The target is a DUF4440 domain-containing protein from Marasmiineae, with the sequence: MRITRRFDTSGFSEDQLAVLAVAEAFLLGIERRDKALMLAQIHDAGGAALIRNGAPVFTTLGGVVARIPFEHPKDISEVISATPTILVDRDLAMAWTPYEFWIDGKVDHEGTDIWSFVKTDGKWLVSSVADNFHKPAAAA

The starting binder is an antibody Fv: VH: QVQLVQSGAEVKKPGASVKVSCKAFGYTFTTYGMHWVRQAPGQGLEWVGWINPYSGKTNYAQKFQGRVTMTRDTSISTAYMELSRLRSDDTAVYYCARSLGKRGSLGIWGQGTMVTVSS VL: DIQMTQSPSSVSASVGDRVTIACRASESIASVLNWYQQRPGKAPQLLIYAASKLQSGVPSRFSGSGSGTDFTLTINSLQPEDFATYYCQQYFYEPHTFGGGTKLEIK

Predicted starting complex, target first:
Amino acid sequence: MRITRRFDTSGFSEDQLAVLAVAEAFLLGIERRDKALMLAQIHDAGGAALIRNGAPVFTTLGGVVARIPFEHPKDISEVISATPTILVDRDLAMAWTPYEFWIDGKVDHEGTDIWSFVKTDGKWLVSSVADNFHKPAAAA
Amino acid sequence: QVQLVQSGAEVKKPGASVKVSCKAFGYTFTTYGMHWVRQAPGQGLEWVGWINPYSGKTNYAQKFQGRVTMTRDTSISTAYMELSRLRSDDTAVYYCARSLGKRGSLGIWGQGTMVTVSS
Amino acid sequence: DIQMTQSPSSVSASVGDRVTIACRASESIASVLNWYQQRPGKAPQLLIYAASKLQSGVPSRFSGSGSGTDFTLTINSLQPEDFATYYCQQYFYEPHTFGGGTKLEIK
């Protein structure tokens, strides 16, 4: 599937665009059921803190990939839903990406992903992720 | 064993249509995306488009939009690509290829179908 | 559309040599890139996906590297069966464009 950005990146630097592409490639792996693509964007041993049911779940980035329901019967995707904030300092970066998680063409939940990235040998990889999880307000 | 078997070579005149079939063996047909790639004689590879065999959803390269139709019949595990209003520069080998997921890396390829368009 | 520029268009090398093939994307595609081998008269075969991951059954003398816009396929210790044409392909967004190919001839 084509990555369709719902925000303007005309003011982003080359490094910000490269960092954004890594985050987008990771999320694309969810939609395409592509475990290898997701693993290629991350440091396996990097950390993750996921807010679920009011409590944090701590795992590795590899552990996040292992939790993906690659056999899910419905179409699933996660999209960046608003203009991200991306900061880059040479070999270190962070991104703040509001997201929506879609199931069969409907928003199931939303939140924010917080990412950190490290550049090693010219390549950006995700070093950590944290997120939260909220049902859309209309669902209440 | 996983295999894609395509229909035989076709010779067509300009203005005609062609429909190439691709039958899948050895896996659950609806689980993986099916792509079509063509190669003109002596030339490189060109992506034509893909179909989700489960939903039937398609997407085509812009240059083929309006001339190509991709379909499938899940009861016989077969994908189809139909190209209309043929012209001489459509002469190529047409491959079907299965992705490693719904789309992406093309891990399994059919043998190819030569379509020749000549007056 | 993302343009994929491949170089060189052809190369001659001897058995045992190390060969590198370059591929450049017109915009960043992270590591969302495949490499294929096509032997004369045959369908392409996937060698490398996600820029650097070897497909099952591919010899370890093949390797891929790069991210963003610049990518390299390397063949260490070239073998006679490596005579073929090599293609890169981005699969970041549609259309999933291919490079123009690099024909490798064995002396």

Heavy-chain residues carry the prefix H:, light-chain residues carry L:, and target residues have no prefix. Numbering is sequential along each chain rather than by an antibody scheme. All structures here are models, and all outcomes are predicted from them rather than measured.

The site is a largely helical surface where Ala21, Val22, Ala25, Ala36 and Leu37 offer nonpolar packing. Beside them lie the charged run from Glu31 to Asp34 and the target's N-terminus. In the starting design, the light chain covers the helices while CDR-H3 meets the charged run, and both chains hydrogen-bond to Arg32. Each candidate makes one mutation in the running best, which at first is this design.

Mutating L:Ser28 to Thr is predicted to be damaging. This CDR-L1 serine only grazes Ala18 and Ala21. Threonine keeps the hydroxyl and adds a methyl branch, but the candidate cannot be placed reliably on the target, so the contacts leave the loss unexplained. Serine stays.

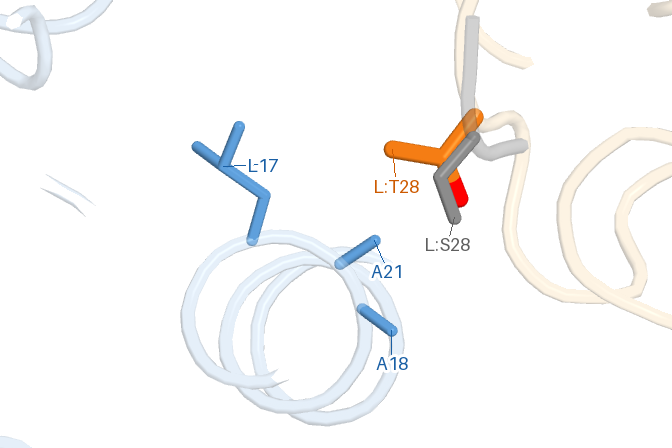
L:Ser28 to Thr beside Leu17, Ala18 and Ala21, with the old side chain in gray, the new one in orange and target residues in blue. Each close-up shows one of several predicted models, with close polar atoms joined by dashes; only those that persist from model to model count as bonds in the text.

With L:Glu94 to Arg, computed binding goes down sharply. The glutamate, in CDR-L3, lightly touches Arg2, and the mutant has no dependable pose. Reversing the charge next to a target arginine probably turns attraction into repulsion, and the mutation is dropped.

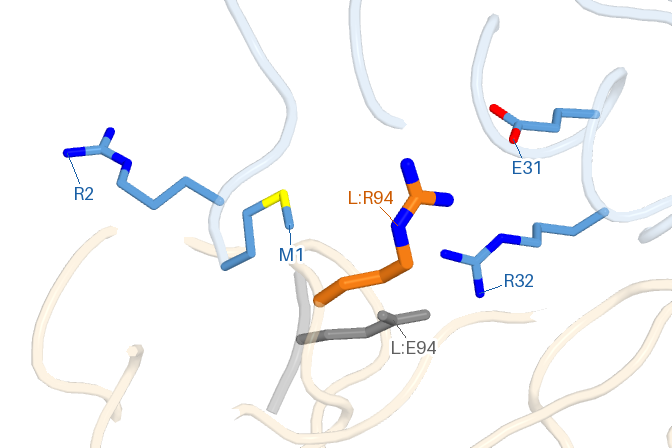
L:Glu94 to Arg, shown with Met1, Arg2, Glu31 and Arg32.

The candidate with L:Ser31 to Asp is predicted to bind far worse. In CDR-L1, the serine hydrogen-bonds to Gln41. Aspartate replaces its neutral hydroxyl with a charged group that may be costly to remove from water, although the model is too uncertain to show the new contacts. The running best is unchanged.

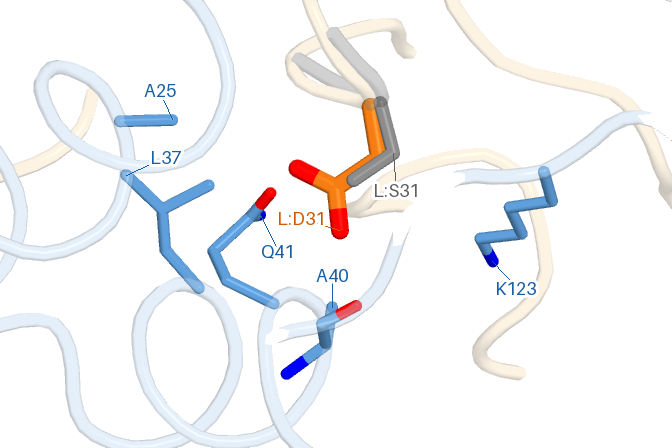
L:Ser31 to Asp, laid onto the earlier design's pose among Ala25, Leu37, Ala40, Gln41 and Lys123.

Changing H:Tyr54 to Phe gives a candidate that is inferior by the score. The CDR-H2 tyrosine just brushes Pro73, and only its hydroxyl is removed, yet no trustworthy pose results. So light a contact does not account for the outcome. Tyrosine is retained.

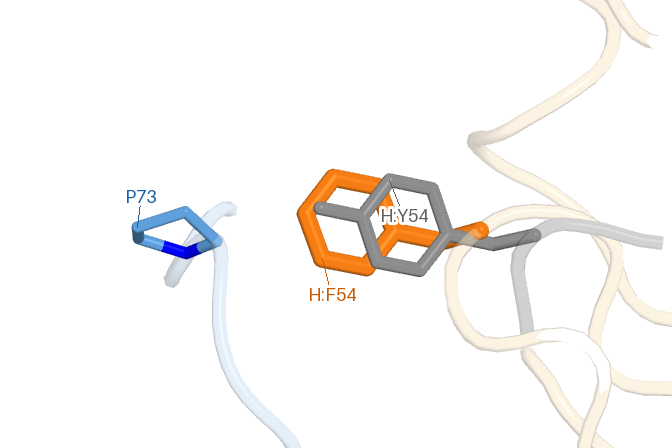
H:Tyr54 to Phe, next to Pro73.

L:Tyr49 to Trp is predicted to be very damaging. This framework tyrosine rests against Ala36, whereas the placement of the tryptophan is uncertain. The larger indole may not fit where the single ring does, and it is not carried forward.

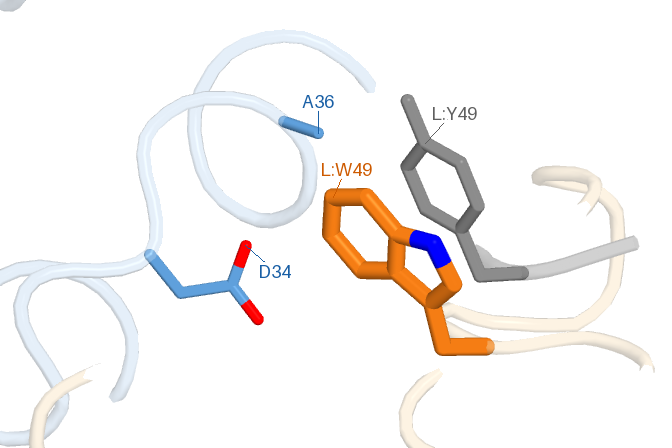
L:Tyr49 to Trp, with Asp34 and Ala36.

Mutating H:Arg103 to Tyr is predicted to be advantageous. The CDR-H3 arginine forms a salt bridge with Glu31, but it also lies against Arg32, bringing like charges together. Tyrosine gives up the salt bridge, still packs against Arg32 and also reaches Met1. A neutral aromatic ring suits both an arginine and a methionine, so relief of repulsion and added packing probably outweigh the lost ion pair. This candidate becomes the running best.

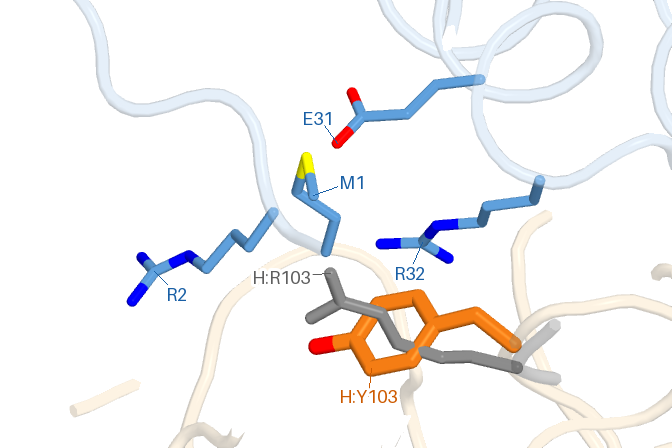
H:Arg103 to Tyr, among Met1, Arg2, Glu31 and Arg32.

With H:Asn59 to Met, computed binding falls far below that of the running best. The asparagine, in CDR-H2, makes only glancing contact with Met1. A longer nonpolar side chain could in principle pack there, but no reliable pose emerges to show that it does. Asparagine stays.

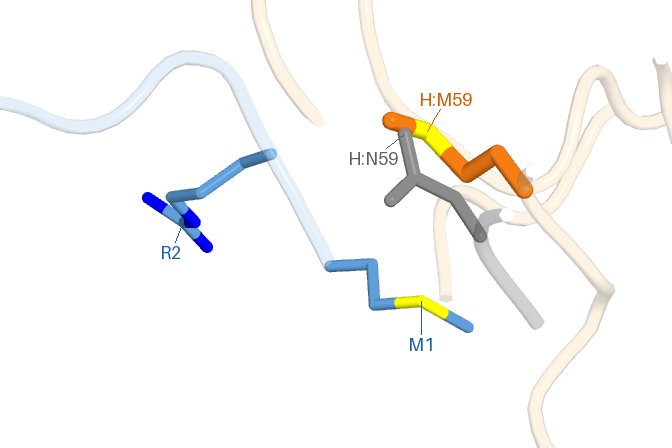
H:Asn59 to Met, near Met1 and Arg2.

The candidate carrying L:Tyr49 to Lys is predicted to bind worse. Lysine still packs against Ala36, but contacts change elsewhere. H:Asn52 gains a hydrogen bond to Asp75, and H:Tyr54 settles against Pro73 and Lys74. Meanwhile H:Tyr103 leaves Met1, L:Ala30 leaves Val22, and L:Tyr93 loses a hydrogen bond to Arg5. Taken with the tryptophan result, this suggests that the size and shape of tyrosine matter beyond simply reaching Ala36, and tyrosine remains.

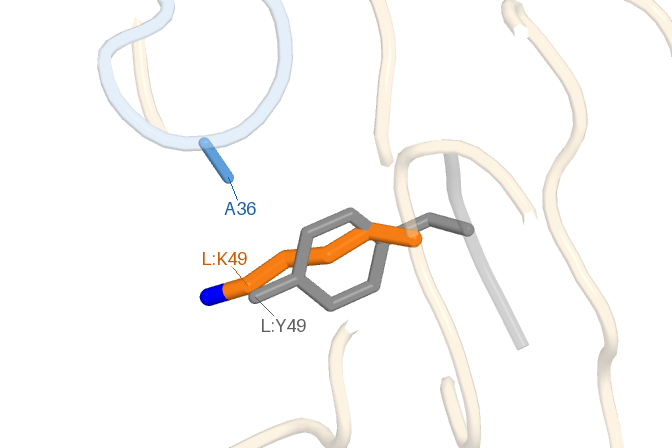
L:Tyr49 to Lys, beside Ala36.

Changing L:Phe92 to Thr is predicted to be severely damaging. This CDR-L3 ring lies across Ala21, Glu24 and Ala25, while the residue's backbone hydrogen-bonds to Arg32. Alanines leave room on a helix for a broad, flat side chain, and threonine is probably too small to cover that surface. The mutant has no credible pose and is discarded.

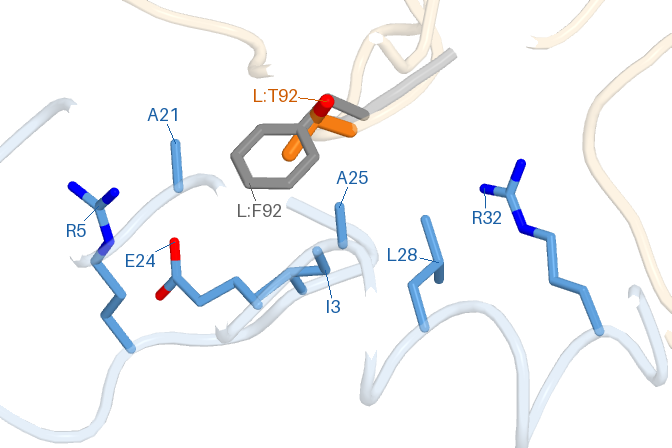
L:Phe92 to Thr, with target residues including Ala21, Glu24, Ala25, Leu28 and Arg32.

L:Tyr91 to Asp is inferior by the score. This CDR-L3 position keeps its backbone hydrogen bond to Arg32, and the aspartate adds a salt bridge to the same residue. H:Asn52 and H:Tyr54 also gain contacts with Asp75, and H:Tyr54 a hydrogen bond to Asp104, but L:Val32 comes away from Leu37. Losing the ring and that nonpolar packing may cost more than the new contacts return. The running best keeps its tyrosine.

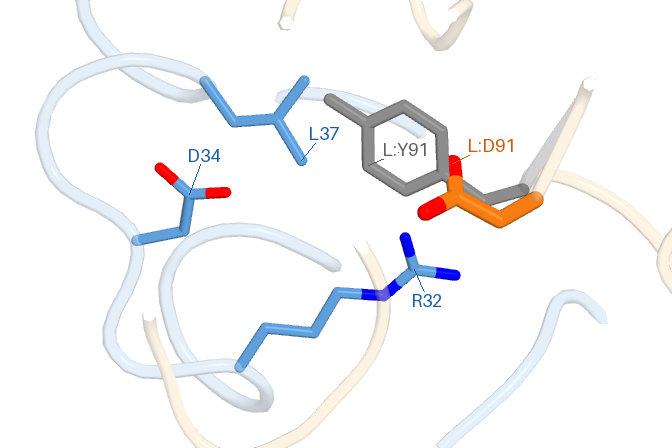
L:Tyr91 to Asp, with Arg32, Asp34 and Leu37.

The candidate with H:Asn59 to Trp is predicted to bind much worse. Tryptophan packs against Met1, which asparagine hardly reaches, and neighbouring CDR-H2 residues gain contacts with Asp75 and Pro73. However, H:Tyr103 loses Met1, and the hydrogen bond from L:Tyr93 to Arg5 disappears. Since methionine also fares badly, extra bulk here may disturb how the binder sits around the target's N-terminus. The mutation is set aside.

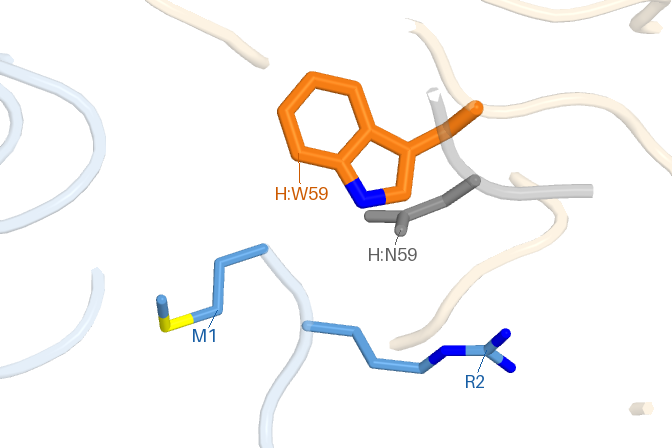
H:Asn59 to Trp, near Met1 and Arg2.

With H:Lys57 to Ile, computed binding goes down steeply. This CDR-H2 lysine has no persistent contact with the target, and the mutant complex is too uncertain to interpret. The contacts offer no explanation, and lysine stays.

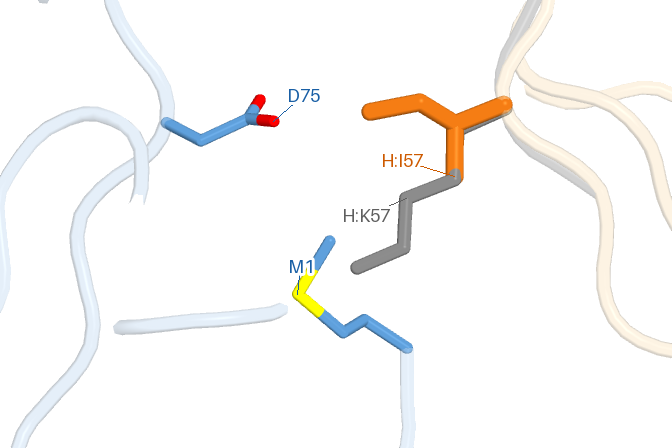
H:Lys57 to Ile, laid onto the earlier design's pose with Met1 and Asp75.

Changing L:His96 to Phe gives a candidate that is superior by the score. Both side chains, in CDR-L3, only skim Arg32, so direct contacts do not explain the gain. One possibility is that the less polar ring supports the nearby binding loops better. The mutation joins H:Tyr103 in the running best.

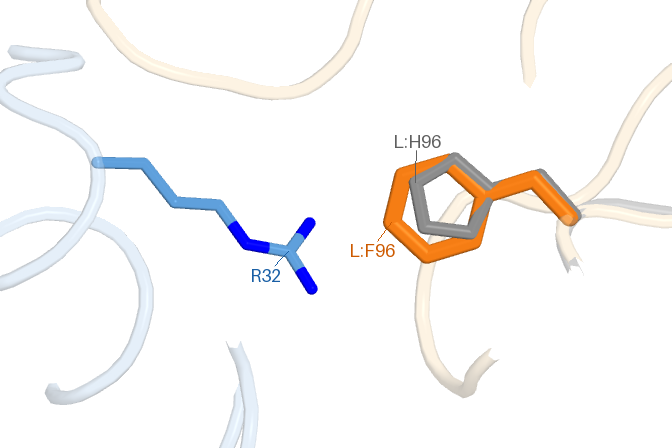
L:His96 to Phe, beside Arg32.

With H:Gly101 to Thr, computed binding goes up. The CDR-H3 glycine scarcely meets Arg32, whereas threonine hydrogen-bonds to the Arg32 backbone and packs against Arg33 and Asp34. A small, neutral, polar residue seems to fill unused space along this mixed-charge stretch without adding repulsion. It is carried forward with H:Tyr103 and L:Phe96.

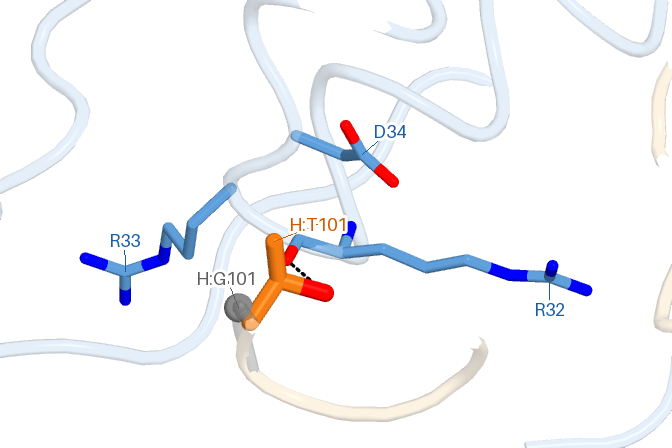
H:Gly101 to Thr, along Arg32, Arg33 and Asp34.

L:Ser31 to Asp, now made in this running best, is predicted to be strongly damaging. Aspartate preserves the hydrogen bond to Gln41 and adds a salt bridge to Lys123, but the binder shifts on the target and H:Tyr103 loses its packing against Met1. The same result in two backgrounds suggests that a carboxylate suits this position poorly, even with a lysine in reach. Serine is retained.

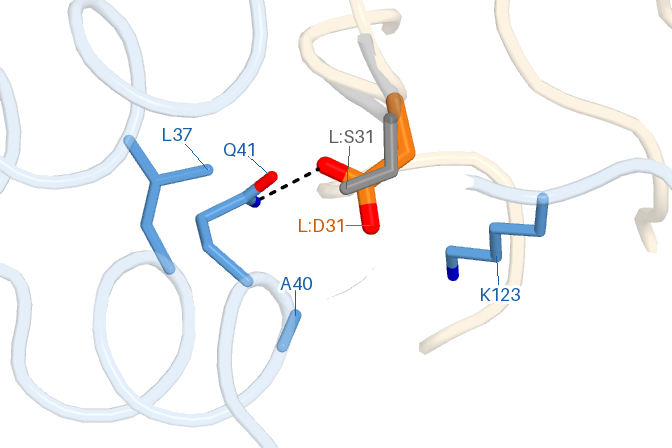
L:Ser31 to Asp, with Leu37, Ala40, Gln41 and Lys123.

The best design overall combines H:Arg103 to Tyr, L:His96 to Phe and H:Gly101 to Thr. It is predicted to bind far better than the starting design, and its interface is modelled with confidence.

Its sequence is: VH: QVQLVQSGAEVKKPGASVKVSCKAFGYTFTTYGMHWVRQAPGQGLEWVGWINPYSGKTNYAQKFQGRVTMTRDTSISTAYMELSRLRSDDTAVYYCARSLTKYGSLGIWGQGTMVTVSS VL: DIQMTQSPSSVSASVGDRVTIACRASESIASVLNWYQQRPGKAPQLLIYAASKLQSGVPSRFSGSGSGTDFTLTINSLQPEDFATYYCQQYFYEPFTFGGGTKLEIK

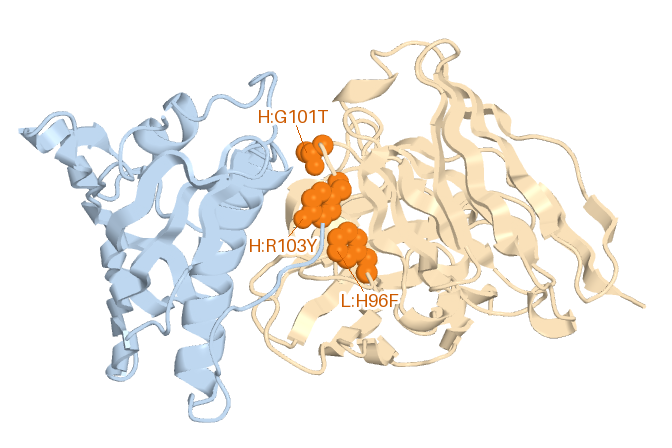
The whole final complex, with the target in pale blue, the binder in pale orange and the side chains that differ from the start as orange spheres.

The predictions favor a binder that surrounds Arg32 with packing and hydrogen bonds. The backbones of H:Lys102, L:Tyr91 and L:Phe92 all bond to it, and H:Lys102 also pairs with Asp75. In CDR-H3, the favored residues are a small polar one, H:Thr101, along Arg32 to Asp34, and a neutral aromatic, H:Tyr103, against Arg32 and Met1. The nonpolar ring of L:Phe96 is preferred to histidine nearby.

On the helices, the models favor the broad ring of L:Phe92, accompanied by the small nonpolar L:Ala30 and L:Val32, and a neutral hydroxyl at L:Ser31 for Gln41. The target's N-terminal stretch is met by H:Trp50, L:Tyr93 and the acidic L:Glu94.

The predictions argue against arginine at H:103 or L:94, aspartate at L:31 or L:91, extra bulk at H:59 and a small side chain at L:92. They also favor leaving L:Ser28, L:Tyr49, H:Tyr54 and H:Lys57 in place, however little these appear to touch. On this target, a new salt bridge is no assurance of better computed binding when existing packing is lost along with it.